User: What chemical problem does this site on the glycine cleavage system H protein from Coleophoma pose for a nanobody?

Target: MTPASVRFGRLATRIVLSTGRSSQLPVLLSCHRRFSTTNPRQEKRYTADHEWIDLPRGTTIGTIGITTHAAHELGDVVYVELPSLSTEFSAGDILGAIESVKSASDIKTPVTGIITAVNSLLEEKPSIINAKPEEGGADGGWVAKIEVTEMGVTEWEGLMTEEEYKASLN

Starting nanobody: QVQLVESGGGLVQVGGSLRLSCVVSGSTFSILYIGWYRQAPGKRREMVADILGGRSTDYAGSVKGRFTISRDNAKKTSYLQMNNVKPEDTGVYYCRLAYRGDYWGQGTQVTVSS

This is the structural model for those sequences.
């Protein structure tokens, strides 16, 4: 019995409109308390289902997307079903879906946490996922941001490194 | 309303030890991340040590092996144990909580004398 891993194009017809607006972080990002680190550590981890999560040191908010491998296998992306804000998901739960001209795939959360933002640019220009699947910046193809729980940190520590993920593709 | 209060600063001789404390009050949510930062006069504030979750710690290279960060979740307190202090450790030490925003304490002065 697999989890409810219903990764299918027909589920993509279910339009769950994100109530999230822009991918903007709260205005707290403009908070002016400076700390001395100039390069936050990046700790990107991967799942066997071809999702990535980037959880930099100094924060509890991770960024989630699909890998370049997954974007290539999907082909031209035409629709993205984004997750609901303020919903807690357990590791492996379906956040949403990506539909291409030839197939569809579920997006699962790598870790337990609460979705705090979605990439609303994907509603207007889903092809960003093909162009920049692993970029977490303002113009990148990231899908959602998640505030991890204590369980989520433990789960993140157990995910594959980039090297392990690349090896798993062989 | 979340508040962070550092304490334990003061004058310490080179090679000595000092323990800083950061007490978090007013939080109704679990405290997942605590970091210690310091600022010397005329310098930028820099990370010294942090802890994420129960055991994921990191240290600046300049303090690794000399400082130890820990936390006591029941007391909502983080500790920074500073051993074998050096003159370059002089500065104001701040704690930071990063969960649904950034929260900073007002700082505690550490002065290392020769």
């Amino acid at each position: 019995m697999t989890p409810a891993s219903v990764r299918f194009g027909r589920l993509a017809t279910r339009i769950v409109l994100s109530t999230g607006r822009s991918s903007q972080l709260p205005v707290l990002l403009s908070c002016h308390r400076r700390f001395s680190t100039t390069n936050p550590r990046q700790e990107k981890r991967y799942t066997a289902d071809h999702e990535w999560i980037d959880l930099p040191r100094g924060t509890t908010i991770g960024t989630i997307g699909i890998t370049t491998h997954a974007a290539h296998e999907l082909g031209d992306v035409v629709y993205v079903e984004l997750p609901s804000l303020s919903t807690e998901f357990s590791a492996g739960d379906i956040l949403g879906a990506i539909e291409s001209v030839k197939s569809a795939s579920d997006i699962k959360t790598p870790v337990t946490g609460i979705i705090t933002a979605v990439n609303s640019l994907l509603e207007e220009k889903p092809s960003i996922i093909n162009a920049k699947p692993e970029e977490g910046g303002a113009d990148g193809g990231w899908v959602a941001k998640i505030e991890v729980t204590e369980m989520g940190v433990t789960e993140w520590e157990g995910l594959m490194t980039e090297e392990e993920y690349k090896a798993s593709l062989n | 309303q979340v508040q962070l209060v550092e304490s334990g600063g003061g004058l310490v001789q080179v090679g000595g030890s000092l323990r800083l404390s950061c007490v978090v009050s007013g939080s109704t949510f679990s405290i997942l991340y605590i970091g210690w930062y310091r600022q010397a006069p005329g310098k930028r504030r820099e990370m010294v040590a942090d802890i994420l979750g129960g055991r994921s710690t990191d240290y600046a290279g300049s303090v690794k092996g000399r400082f130890t960060i820990s936390r006591d979740n029941a007391k909502k307190t983080s500790y920074l144990q500073m051993n074998n202090v050096k003159p370059e450790d002089t500065g104001v030490y701040y704690c930071r909580l990063a969960y649904r925003g950034d929260y900073w304490g007002q700082g505690t002065q550490v002065t290392v004398s020769s």

Expert: The site spans loop, strand and helix, mixing charged groups and exposed backbone with nonpolar patches. A binder has to cover those patches without stranding polar groups away from water. All structures and binding effects here are predictions from modeling, not measurements. Numbering is sequential along each chain, not an antibody scheme. Replacements are always in the binder, and each round is compared with the parent, the best design so far.

User: Should glycine 53 to threonine, aspartate 58 to histidine and glycine 101 to isoleucine make it bind worse than the parent?

Expert: Yes, far worse by prediction, so the starting design stays. Binder Asp58 forms a salt bridge with target Arg41 that histidine is unlikely to keep, while the glycines make little or no contact. The variant has no reliable pose, and blame cannot be assigned.

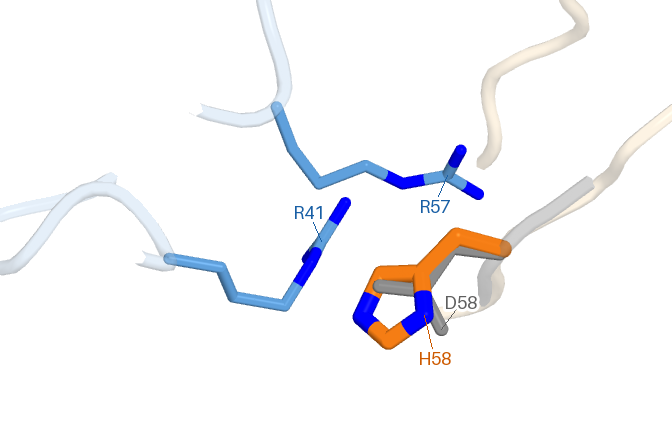
Aspartate 58 to histidine, overlaid on the parent's pose, with the old side chain gray, the new one orange and target Arg41 and Arg57 blue. Dashes in these pictures mark polar contacts in a single prediction; some don't hold up in repeat predictions, and the text doesn't count them.

User: With tyrosine 33 to phenylalanine, arginine 96 to threonine and tyrosine 99 to serine, does it bind more or less avidly?

Expert: Much less avidly, the prediction says, with no dependable placement. In the parent, Tyr33 and Arg96 meet target Gly58, by packing and a backbone hydrogen bond respectively, and Tyr99 rests on target Thr60 and Glu147. Smaller side chains may give up too much of this.

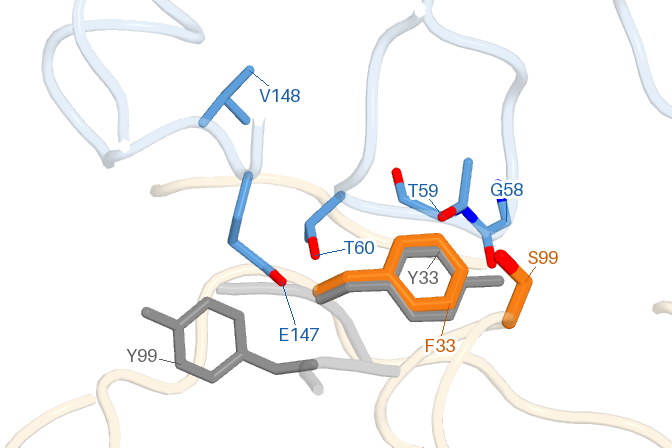
Tyrosine 99 to serine and tyrosine 33 to phenylalanine, overlaid near target Gly58, Thr60 and Glu147.

User: Do tyrosine 33 to serine, serine 56 to alanine and alanine 98 to leucine hurt binding?

Expert: Yes, they are predicted to hurt greatly, and the pose is uncertain. The ring against target Gly58 goes, as does a hydroxyl that bonds to target Arg57. Leucine also adds bulk where the binder's backbone bonds to target Thr60. Any of these could matter.

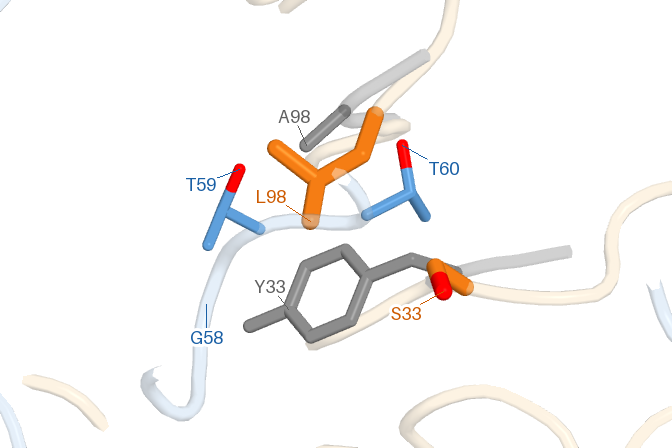
Tyrosine 33 to serine and alanine 98 to leucine, overlaid near target Gly58, Thr59 and Thr60.

User: Would leucine 32 to tyrosine, arginine 96 to glutamine and alanine 98 to leucine change binding?

Expert: Yes, it is expected to be far weaker, without a settled pose. Leu32, in CDR1, nestles among target Thr60, Val148, Thr149, Glu150 and Val153. Tyrosine may not fit there, but the CDR3 replacements cloud that inference.

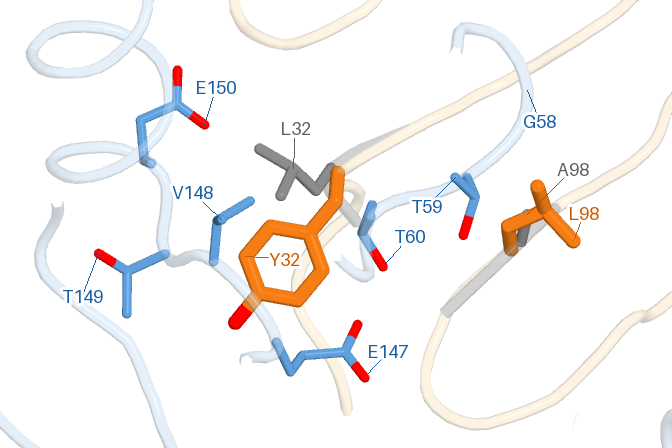
Leucine 32 to tyrosine and alanine 98 to leucine, overlaid near target Thr60, Val148 and Glu150.

User: How is binding affected by tyrosine 33 to histidine, threonine 57 to tryptophan and alanine 98 to histidine?

Expert: Very negatively, in the model. Binder Thr57 and Ala98 bond through backbone to target Arg57 and Thr60, and large rings might prevent that close approach. With no trustworthy pose, this remains a guess.

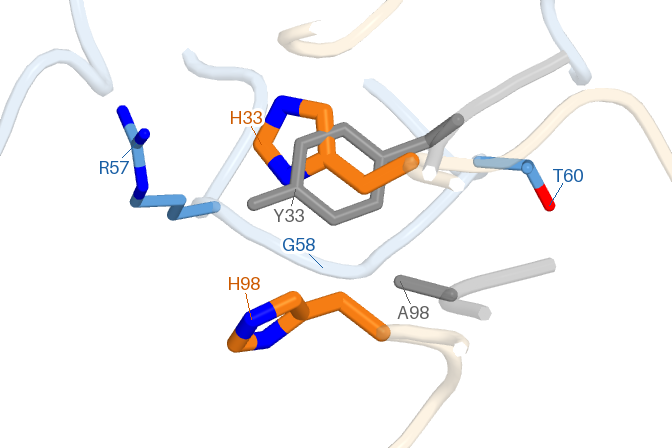
Tyrosine 33 to histidine and alanine 98 to histidine, with target Arg57, Gly58 and Thr60.

User: With isoleucine 31 to leucine, leucine 32 to isoleucine and aspartate 58 to glutamate, is binding tightened or loosened?

Expert: Tightened, by the look of the prediction, and this becomes the parent. Position 31 has no persistent contact either way, while Ile32 keeps target Thr60, Thr149 and Glu150 but leaves Val148 and Val153. The longer Glu58 pairs with target Arg57 instead of Arg41, and as the pose shifts, binder Arg71 bridges to target Glu150. Better charge pairing may help, though no replacement is isolated.

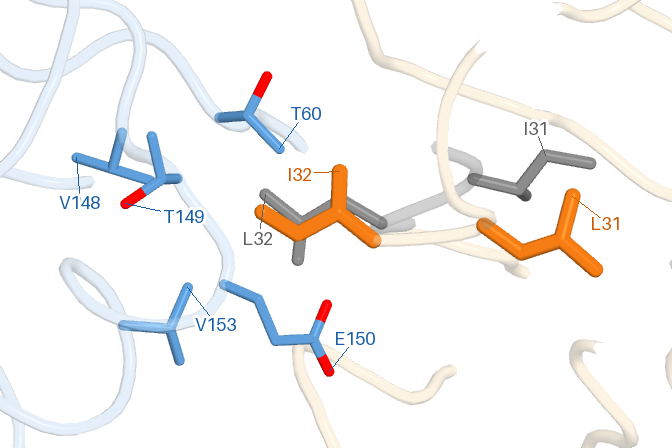
Leucine 32 to isoleucine and isoleucine 31 to leucine, with target Thr60, Thr149 and Glu150.

User: Should serine 30 to leucine, tyrosine 33 to leucine and serine 56 to lysine bind worse than this parent?

Expert: Yes, far worse as modeled, with no convincing pose. Ser30 only grazes target Glu150, but Tyr33 covers target Gly58 and Ser56 bonds to target Arg57. Lysine would put a positive charge near that arginine, one possible cause.

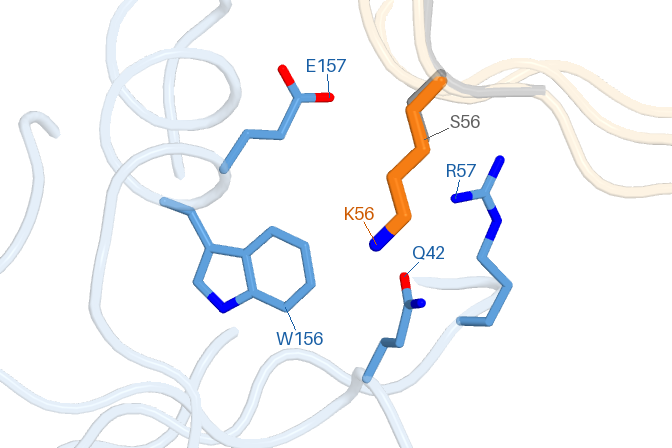
Serine 56 to lysine, overlaid near target Arg57, Trp156 and Glu157.

User: Does serine 56 to threonine alone bind more or less avidly?

Expert: More avidly, by prediction, making it the new parent. This CDR2 residue trades its bonds to target Arg57 for packing on target Trp156 and a hydrogen bond to Glu157. In the shifted pose, binder Leu52 also reaches Trp156, and binder Glu58 touches target Arg41. Threonine probably suits this helix by offering a methyl for the ring and a hydroxyl for the acid.

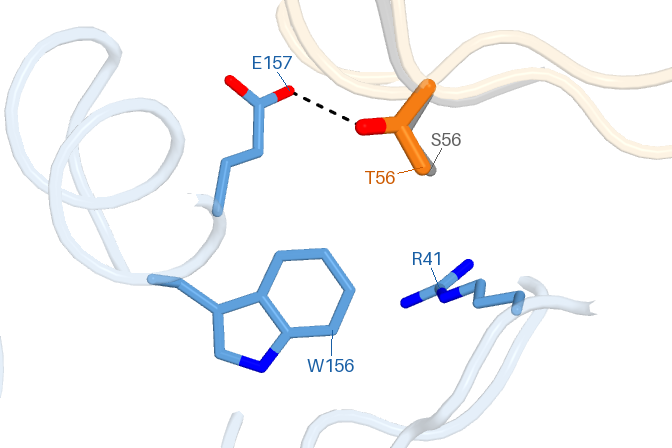
Serine 56 to threonine in the new pose, with target Arg41, Trp156 and Glu157.

User: Does tyrosine 99 to glycine hurt?

Expert: Yes, the computed loss is large. Glycine hardly reaches target Thr60 and Glu147, where the ring lies in the parent. The pose moves, and binder Ala98 and Arg100 lose their backbone bonds to those residues, suggesting that tyrosine both supplies surface and steadies CDR3.

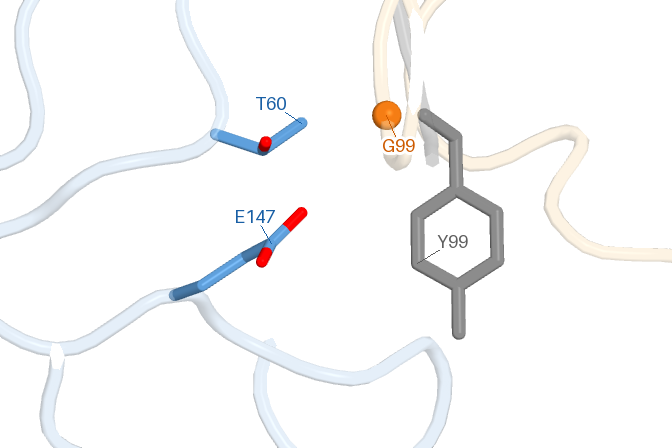
Tyrosine 99 to glycine in the new pose, with target Thr60 and Glu147.

User: Would arginine 96 to leucine, tyrosine 99 to arginine and arginine 100 to valine change binding?

Expert: Yes, it is predicted to weaken. Arg99 gains a salt bridge with target Glu147, but the ring's packing goes, along with hydrogen bonds from binder positions 96, 98 and 100 to target Gly58, Thr60 and Glu147. The new charge pair apparently cannot make up for this.

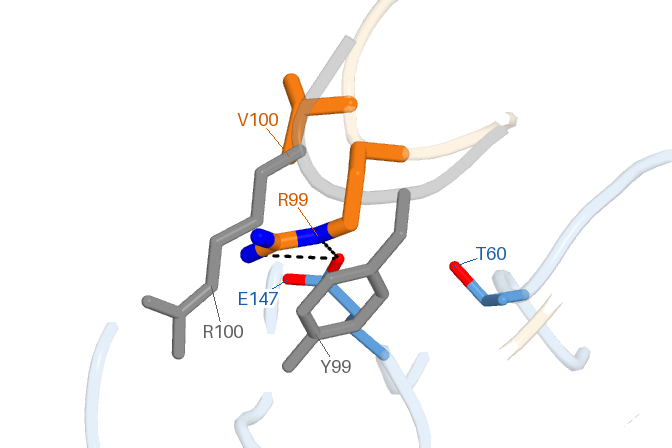
Tyrosine 99 to arginine and arginine 100 to valine in the new pose, with target Thr60 and Glu147.

User: How is binding affected by glycine 53 to serine, alanine 98 to arginine and arginine 100 to serine?

Expert: Very negatively, by prediction, and no clear pose emerges. Gly53 skims target Glu150 and Val153, while Ala98 and Arg100 hold target Thr60 and Glu147 through backbone bonds. Crowding at 53 or 98 is plausible but unproven.

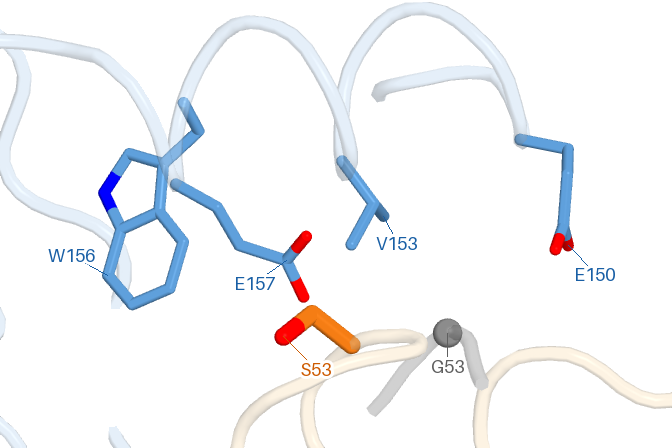
Glycine 53 to serine, overlaid near target Glu150 and Val153.

User: With serine 30 to leucine by itself, is binding tightened or loosened?

Expert: Loosened, the model suggests. In this parent, Ser30 donates a hydrogen bond to target Glu150. Leucine cannot, and finds no lasting contact as the pose shifts, so a small polar residue seems better suited beside this acid.

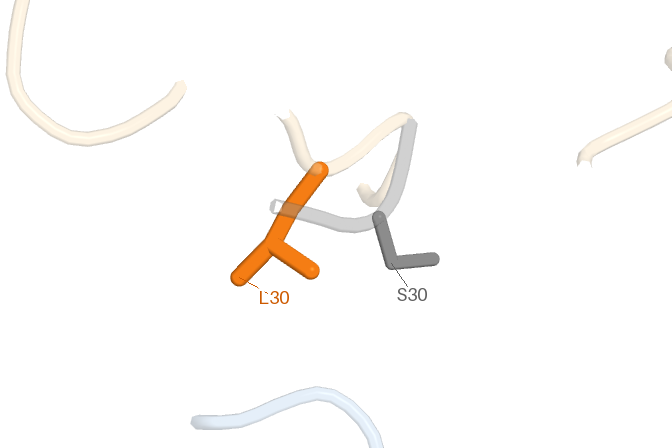
Serine 30 to leucine in the new pose, with no target residue close enough to draw.

User: Should alanine 98 to valine bind worse than the parent?

Expert: Yes, far worse by prediction. Valine leans on target Gly58 and Thr59, but the backbone bond to Thr60 goes. The binder shifts, gaining contacts through Ser30 and Thr56 while losing those from Ile32, Glu58 and Arg71 to target Thr149, Arg41 and Glu150 respectively. In this parent, the branched side chain seems to cost more than it adds.

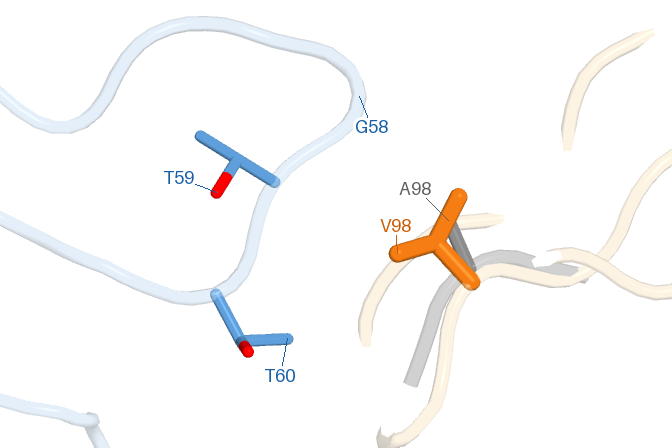
Alanine 98 to valine in the new pose, with target Gly58, Thr59 and Thr60.

User: Does arginine 96 to asparagine bind more or less avidly?

Expert: Much less avidly, as computed. Asparagine loses arginine's bond to the backbone of target Gly58, and the altered pose breaks binder Arg55's salt bridge with target Glu157. It may be too short to support this arrangement.

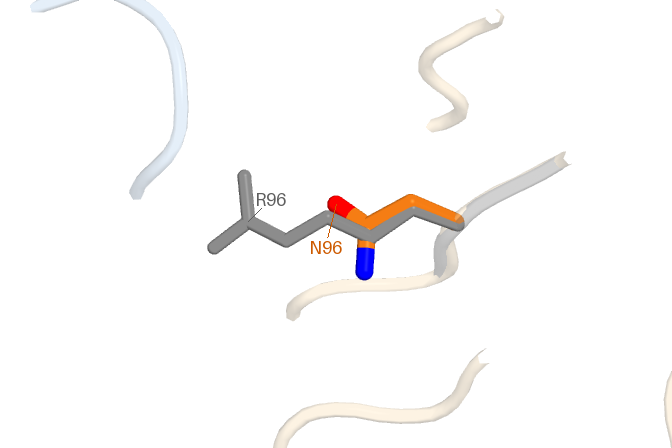
Arginine 96 to asparagine in the new pose, with no target residue close enough to draw.

User: Do isoleucine 32 to leucine, glycine 53 to histidine and tyrosine 99 to phenylalanine hurt?

Expert: Yes, severely in the prediction, leaving the pose unresolved. Leucine fits at 32 in the starting design, and phenylalanine keeps the ring that covers target Thr60 and Glu147. Suspicion therefore leans toward histidine crowding target Glu150 and Val153, though it is not tested alone.

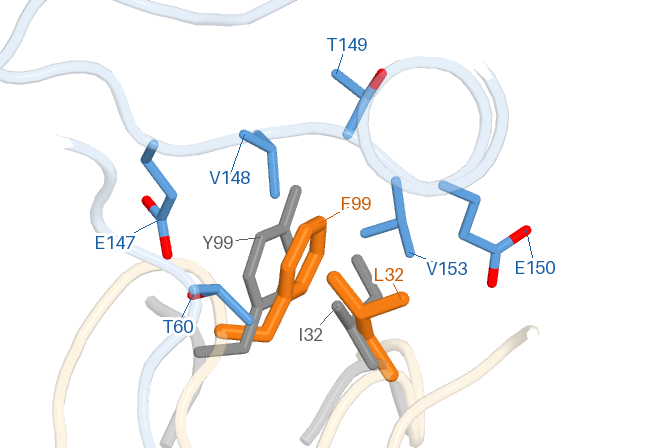
Isoleucine 32 to leucine and tyrosine 99 to phenylalanine, with target Thr60, Glu147 and Glu150.

User: Would threonine 28 to aspartate, arginine 96 to tyrosine and alanine 98 to valine change binding?

Expert: Yes, it is predicted to strengthen, and all three are kept. Neither Asp28 nor Tyr96 makes a persistent contact, and Val98 again rests on target Gly58 and Thr59. The bonds from positions 96 and 98 go, as do the Arg55 and Arg71 salt bridges and Tyr99's contact with target Thr60.

CDR1 gains in the shifted pose: Ser30 packs against target Glu150, Leu31's backbone bonds to it, and Ile32 reaches target Val148. Since valine alone fares poorly, its effect appears to depend on one or both companions, in a way the contacts do not fully explain.

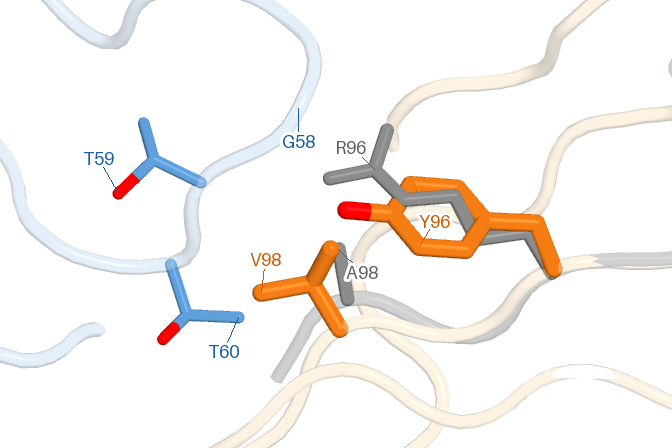
Alanine 98 to valine and arginine 96 to tyrosine in the new pose, with target Gly58, Thr59 and Thr60.

User: Which design is best overall?

Expert: That last variant, carrying Asp28, Leu31, Ile32, Thr56, Glu58, Tyr96 and Val98. It is predicted to bind far better than the start, with moderate confidence in its interface.

Final nanobody: QVQLVESGGGLVQVGGSLRLSCVVSGSDFSLIYIGWYRQAPGKRREMVADILGGRTTEYAGSVKGRFTISRDNAKKTSYLQMNNVKPEDTGVYYCYLVYRGDYWGQGTQVTVSS

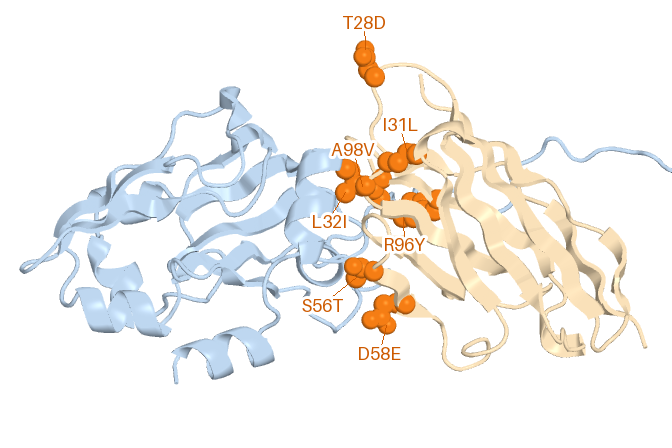
The final complex, with the target pale blue, the binder pale orange and side chains that differ from the start as orange spheres.

User: What does this target want from a binder?

Expert: The predictions favor an aliphatic side chain at binder position 32, among target Thr60 and Val148 to Val153, with serine at 30 beside target Glu150. In CDR2, they favor Leu52 and Thr56 against target Trp156, and hydrogen bonds from binder residues 54 to 56 to target Glu157. Acidic residues at binder positions 50 and 58 suit target Arg57, although Glu58 ends up near the like charge of target Glu43.

The best design also keeps Tyr33 over the target loop, Tyr99 in CDR3 and Arg100 paired with target Glu147. The predictions argue against glycine at 99, leucine at 30, and either asparagine at 96 or valine at 98 on its own. Replacing Tyr33 or Gly53, or going larger than valine at 98, also looks risky, though that evidence comes only from combined replacements.